# Fitting a minibinder to a putative pre-16S rRNA nuclease

How does a small protein grip a surface that mixes charge with grease? Our target is a putative pre-16S rRNA nuclease from Chloroflexota, and the site spans a helix and nearby loops where arginines lie among methionines, alanines and a valine. Burying nonpolar groups is generally favorable, but burying a charge without a partner is costly.

Target sequence: MSGVGRRLGIDLGDRRIGLAVAVDDAPPRGLPTMMRAERASADAARLSVICGEQRIERLVIGLPLHSDGRASAQGEKTLSWADEVARHLRLPVMFIDERYSSERAKERVGRQGGGAGGGEPGPRRRAAYRASIDQAAAELILEDEADPSLHVDPGLIRAAGEA

Starting binder, 66 residues: SSLFEYIKEENEEFKSMPMSKEIMKEFLEYLKSEGKSFTPEDINEEVLKEIKKLYDEFLEKRAENQ

The two are predicted to dock like this:
């Protein structure tokens, strides 16, 4: 139920990486969203700085799935990325079912912001909103770690991909 | 102000990078060892791409030594 140790929550996107940290059963806290590098090894090197500074003991990574539980295209990218990054960082990985977390992240951010109803937001506001979503998603991933029914075994996902 | 403070103001990727004062000092030494020197007047899209490439290479080598 409560987490143990120091964990880095990761919401992997194509352009951005949402980040959060949790220590034991304390609430997760967001970290600044990181931009993707051109290759996973460079992502890993940037993350190694954060992991050292936060004394991270394991990675907790959201895994996008189709409604039937199979890896989505983004989920397959996430699995490949995580294999490479975990190898470089020499840290264990826990995958969390992310099928519904992006909606919860939007709800969390929307409740805090509350739109004024004025015209369309400009580019800076849209970028800030996206960063807030990324952080909330990473925080939710760490909260969801406490629920074993959301833990995903990548071996079972890969084995089911042909069935 | 330092070159990297200038770059971070204009580039979201650099703004998002994990850059402590100690890491920045190490990176400047790395640039010197690679024969690279940049000033704010040099900065354009091509130079920013080169600096990002060098920074990632630097971090990868740093991680290997950990």
């Amino acid at each position: 139920m409560s987490g143990v140790g120091r964990r880095l929550g990761i919401d992997l996107g194509d352009r951005r990486i949402g980040l959060a940290v949790a220590v034991d059963d304390a609430p997760p806290r967001g970290l600044p969203t990181m931009m993707r590098a051109e290759r996973a090894s460079a992502d890993a090197a940037r993350l190694s700085v954060i992991c050292g500074e936060q004394r991270i003991e394991r990675l907790v990574i959201g895994l996008p799935l189709h409604s039937d539980g199979r890896a989505s295209a983004q989920g397959e990218k996430t699995l490949s990325w995580a294999d490479e990054v975990a190898r470089h960082l020499r840290l264990p990985v826990m995958f969390i079912d992310e099928r519904y977390s992006s909606e919860r992240a939007k709800e969390r951010v929307g409740r805090q912001g509350g739109g004024a109803g004025g015209g369309e937001p400009g580019p800076r506001r849209r970028a800030a909103y996206r960063a807030s979503i990324d952080q909330a998603a990473a925080e939710l991933i760490l909260e969801d770690e406490a629920d074993p029914s959301l833990h995903v075994d990548p071996g079972l996902i890969r084995a089911a991909g042909e069935a | 102000s330092s070159l990297f403070e200038y770059i971070k103001e204009e580039n979201e990727e650099f703004k998002s990078m994990p850059m402590s004062k100690e890491i920045m000092k190490e990176f400047l030494e790395y640039l010197k060892s690679e024969g690279k020197s940049f000033t704010p007047e040099d900065i354009n899209e091509e130079v920013l791409k080169e600096i990002k490439k060098l920074y990632d290479e630097f971090l990868e080598k740093r991680a290997e030594n950990q």

At the outset, the binder's Glu13 and Asp56 form salt bridges with target Arg46, and its Glu60 pairs with target Arg39. Binder residues Pro18, Ile23 and Leu59 supply nonpolar contact along the target helix.

All structures and binding effects here come from computer modelling, with nothing measured. Each candidate carries one edit to the best design so far, the incumbent, and is compared with it. Edited residues always belong to the binder.

## 1. Asp56 to Ile

Problem: Asp56, in the binder's fourth helix, rests against target Ala42 while pairing with Arg46. What happens with nonpolar Ile here?

Solution: The candidate is predicted to bind far worse, and has no reliable bound structure. Ile probably fails to replace Asp's fit and charge beside the arginine.

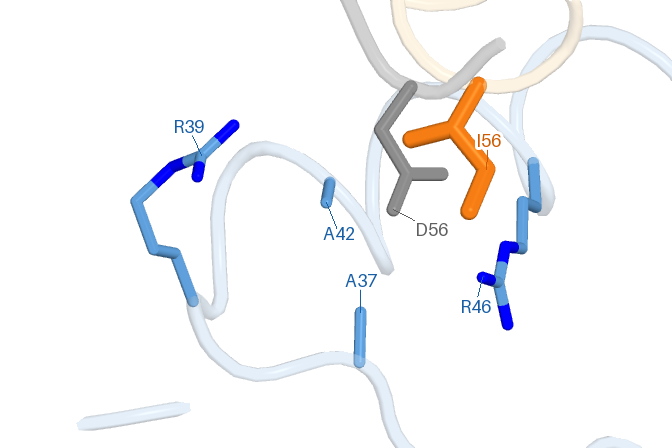
Asp56 to Ile near target Ala42 and Arg46, with the old side chain gray, the new one orange and target residues blue. In every panel, a dashed line is a polar contact in that particular model; the text goes by what most predictions agree on, which may be fewer bonds.

## 2. Glu13 to Leu

Problem: Glu13, in the second helix, lies against target Met35 and bridges to Arg46. Does Leu suit these mixed surroundings?

Solution: Predicted binding is much weaker, with no dependable placement on the target. A branched hydrocarbon may be unwelcome so near the charged arginine.

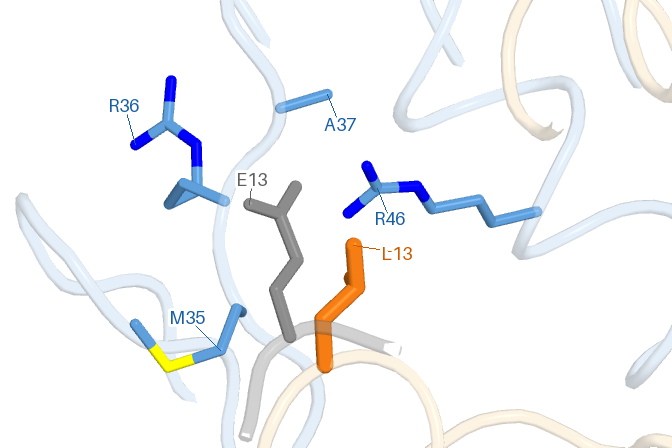
Glu13 to Leu, with target Met35 and Arg46.

## 3. Asp56 to Asn

Problem: Asn is nearly Asp's shape but neutral. Can it stand in against target Ala42 and Arg46?

Solution: It underperforms badly in silico, and the docking becomes uncertain. Since size hardly changes, the carboxylate itself appears to matter.

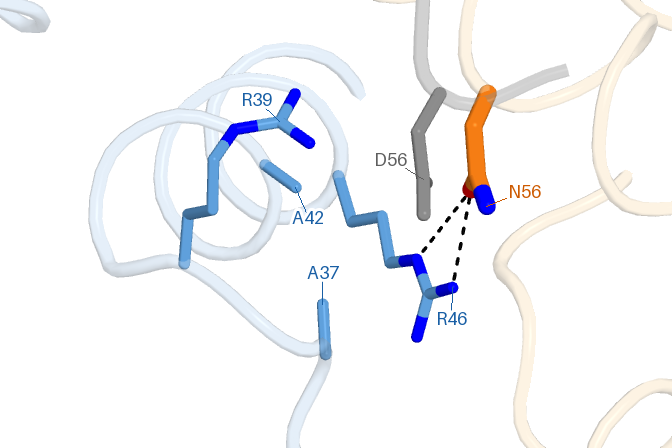
Asp56 to Asn, with target Ala42 and Arg46.

## 4. Lys52 to Ile

Problem: Lys52, a turn before Asp56, makes no lasting contact with the target. What does Ile do in its place?

Solution: This candidate is predicted to bind better and becomes the incumbent. Ile52 only grazes target Arg46, and binder Glu60 loses its packing against target Ser41, so contacts hardly explain the gain. Removing a positive charge near Arg46 may help, as may nonpolar support for the binder's helix.

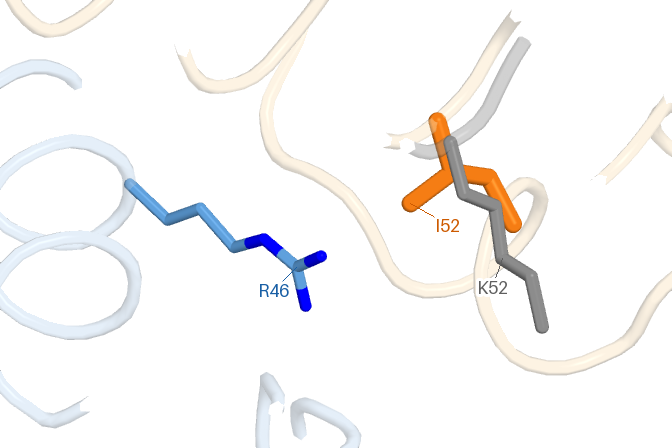
Lys52 to Ile, with target Arg46.

## 5. Ile52 to Asp

Problem: Ile52 sits just within reach of target Arg46. How does negatively charged Asp compare?

Solution: Predicted binding falls sharply, and no trustworthy complex emerges. Asp forms helices poorly and may repel the binder's own Asp56. With Ile ahead of both Lys and Asp, the position seems to prefer a nonpolar side chain.

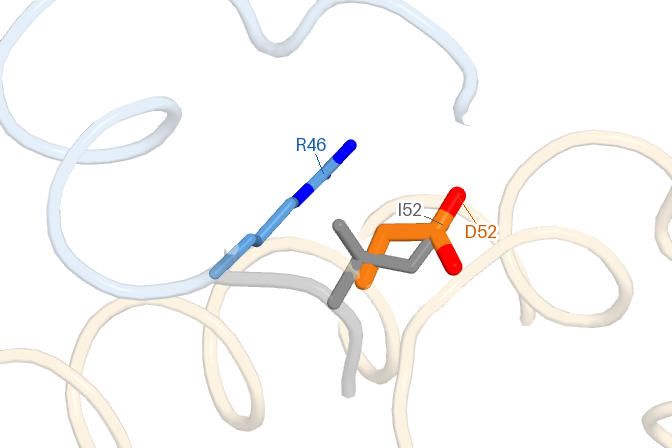
Ile52 to Asp, with target Arg46.

## 6. Ala63 to Leu

Problem: Ala63, near the end of the fourth helix, just brushes target Ser48. What follows from the larger Leu?

Solution: The candidate outperforms in silico and takes over as incumbent, carrying Ile52 with it. Leu63 settles against target Ser48 and His88, while binder Glu60 regains its packing with target Ser41. Leu probably covers surface that Ala is too short to reach.

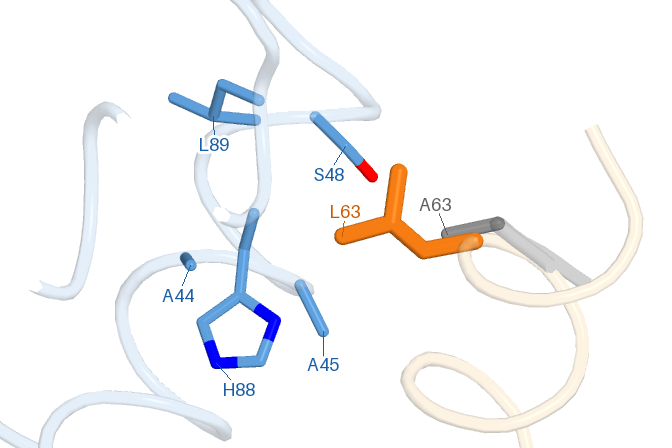
Ala63 to Leu, with target residues including Ser48 and His88.

## 7. Ser2 to Glu

Problem: Ser2, in the binder's opening loop, has no regular partner on the target. Does a negative charge here matter?

Solution: Predicted binding is about the same, so Ser stays. Glu2 also finds no partner, and is presumably too distant to feel the site's arginines.

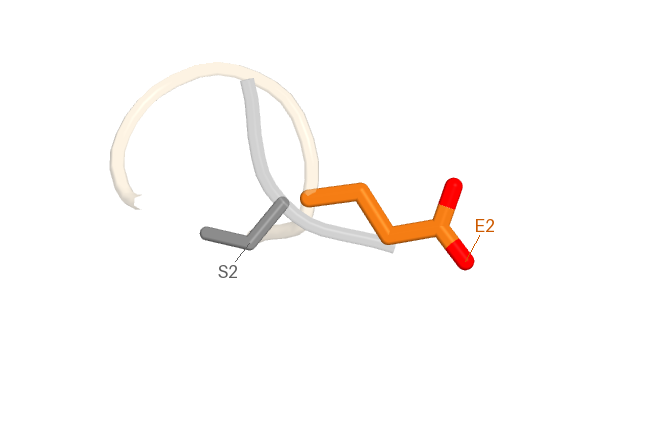
Ser2 to Glu, with no target residue close enough to draw.

## 8. Glu57 to Lys

Problem: Glu57, in the fourth helix, skims target Arg39. What happens when Lys reverses its charge?

Solution: The candidate holds level in silico and is not adopted. Lys57 skims Arg39 too, a contact apparently too slight for charge to count.

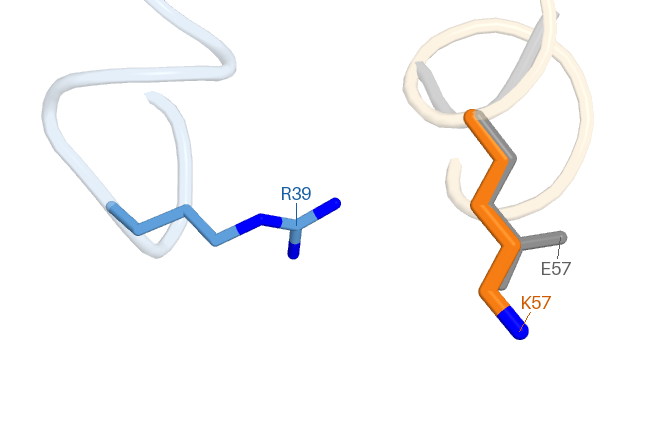
Glu57 to Lys, with target Arg39.

## 9. Glu13 to Gln

Problem: In the incumbent, Glu13 leans on target Met35 and Arg46 and keeps its salt bridge to the latter. How does neutral Gln fare?

Solution: There is little change in predicted binding, and Glu remains. Gln13 keeps Met35 but lets go of Arg46, and binder Ser16 loses its packing with target Met34. This salt bridge looks dispensable in the incumbent.

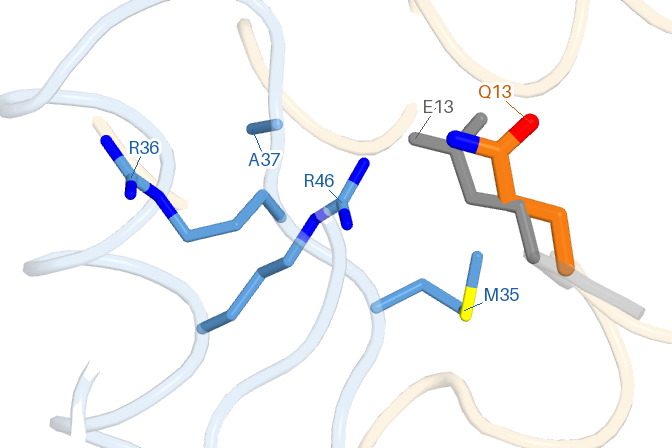
Glu13 to Gln, with target Met35 and Arg46.

## 10. Glu57 to Ser

Problem: Glu57 makes only glancing contact with target Arg39. What about small, uncharged Ser?

Solution: It is predicted to bind about as well, leaving the incumbent in place. Ser57 keeps the faint contact, suggesting that neither length nor charge matters much here.

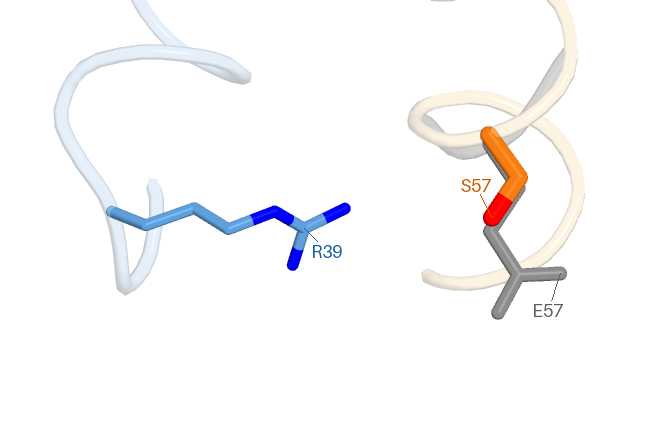
Glu57 to Ser, with target Arg39.

## 11. Asp56 to His

Problem: Asp56 touches target Ala42 and pairs with Arg46. Can His, with its hydrogen-bonding ring, fill that role?

Solution: Predicted binding is far weaker, and the binder's position cannot be pinned down. His is bulkier and lacks the negative charge, and either difference could be responsible.

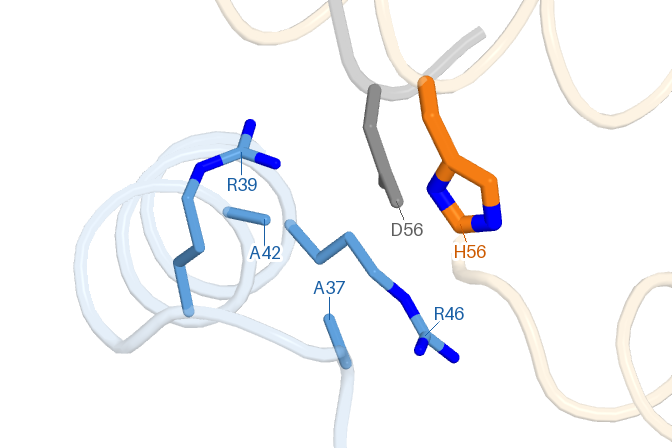
Asp56 to His, with target Ala42 and Arg46.

## 12. Glu13 to Ser

Problem: Glu13 reaches both Met35 and Arg46 on the target. What happens when it shrinks to Ser?

Solution: The two perform similarly in silico, and Glu is kept. Ser13 has no salt bridge and scarcely meets Met35. Polarity may matter more here than any particular contact, though Leu was tested in the starting design, which may be less forgiving.

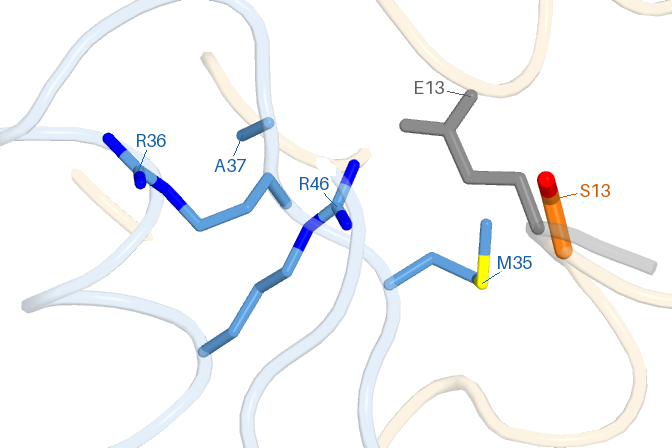
Glu13 to Ser, with target Met35 and Arg46.

## 13. Asp56 to Gln

Problem: Gln is neutral and one carbon longer than Asp. How does it handle Asp56's contacts with target Ala42 and Arg46?

Solution: The candidate is predicted to bind worse. Gln56 still rests on Ala42, and hydrogen-bonds to that residue's backbone and to Arg46, perhaps partly replacing the salt bridge.

Elsewhere, binder Ser20 gains a hydrogen bond to target Glu53, and Leu63 reaches target Ala44. But binder Glu60 loses its hold on target Ser41, and Glu13 its packing with target Met35. The new contacts apparently do not cover the losses.

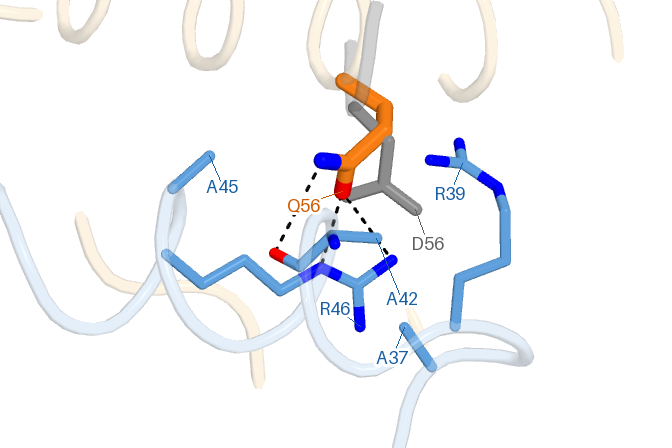
Asp56 to Gln, with target residues including Ala42 and Arg46.

## 14. Leu31 to Met

Problem: Leu31, in the third helix, has no persistent target contact. Does the more flexible Met make a difference?

Solution: Predicted binding is essentially unchanged, so Leu stays. Met31 likewise remains off the interface, where a similar nonpolar residue probably serves equally well.

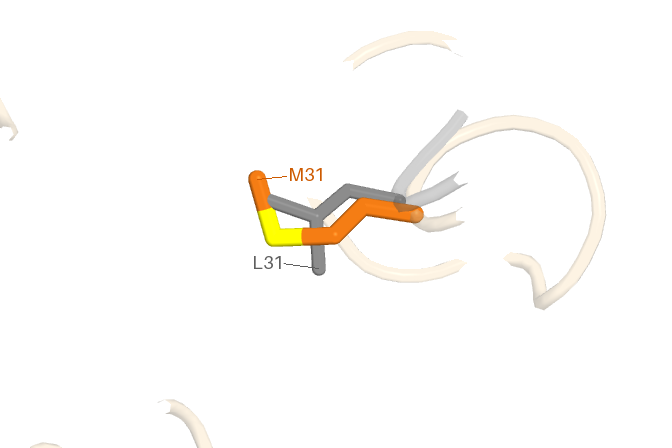
Leu31 to Met, with no target residue close enough to draw.

## 15. Ser20 to Tyr

Problem: Ser20, in the loop before the third helix, lightly touches target Glu53. What does Tyr's aromatic ring bring?

Solution: The candidate underperforms in silico, even though Tyr20 lies against target Val49 and Glu53. The added contacts don't explain this. The ring might strain the loop or shield Glu53 from water.

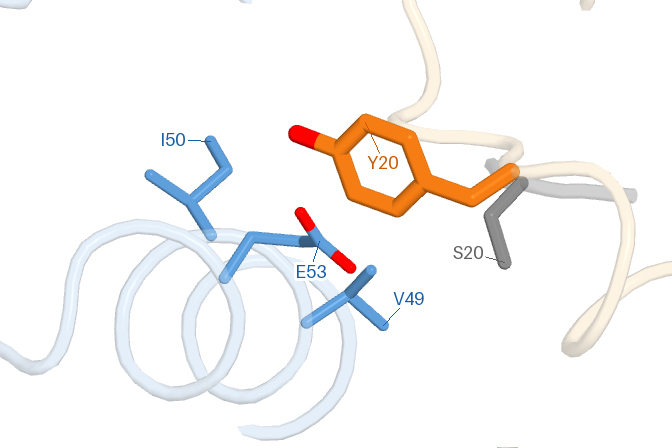
Ser20 to Tyr, with target Val49, Ile50 and Glu53.

## 16. Asp56 to Glu

Problem: Asp56 sits against target Ala42, salt-bridged to Arg46. Is Glu, with the same charge and an extra carbon, equivalent?

Solution: It is predicted to bind far worse, although Glu56 preserves both interactions. Binder Leu63 picks up target Ala44, but Glu13 loses its packing with target Met35 and Arg46, and Ser16 with target Met34. The extra length probably shifts the binder's seating, so charge alone appears insufficient.

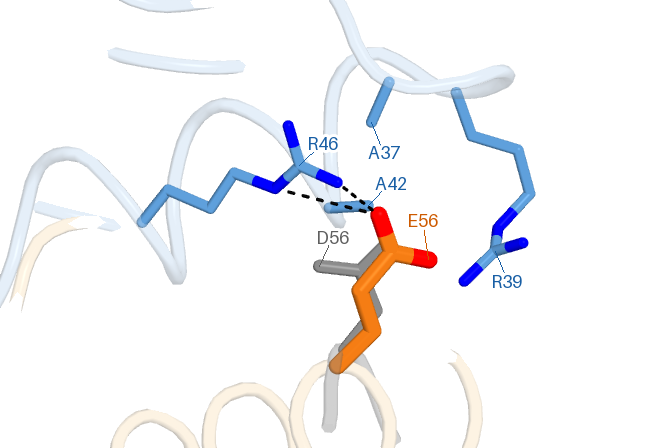
Asp56 to Glu, with target Ala42 and Arg46.

## What this target wants

The best design is candidate 6, which combines Lys52 to Ile with Ala63 to Leu. Its modelled interface is confident, and it is predicted to bind far better than the start.

Final sequence: SSLFEYIKEENEEFKSMPMSKEIMKEFLEYLKSEGKSFTPEDINEEVLKEIIKLYDEFLEKRLENQ

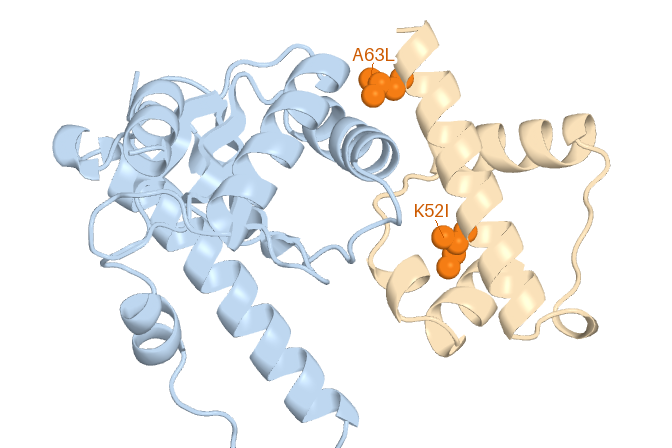
The final complex, with the target pale blue, the binder pale orange and the changed side chains, Ile52 and Leu63, as orange spheres.

The predictions favor a short carboxylate at binder position 56, facing target Ala42 and Arg46. Ile, Asn, His, Gln and Glu all fall short of Asp. They also favor nonpolar Ile at 52 and Leu at 63, where it reaches target Ser48 and His88.

Other modelled contacts were never edited, so their side-chain needs are untested. Binder Met17, Pro18, Ile23 and Leu59 together cover target Met34, Ala45, Arg46, Val49 and Ile50. Binder Glu60 engages target Arg39 and Ser41, Ser16 hydrogen-bonds to the backbone of target Met35, and the backbone of Gln66 to target Arg90.

Binder position 13 accepts polar Glu, Gln or Ser, while 2, 31 and 57 tolerate the edits tried. The predictions argue against Leu at 13, Asp at 52, Tyr at 20 and, most consistently, any of the tested replacements for Asp56.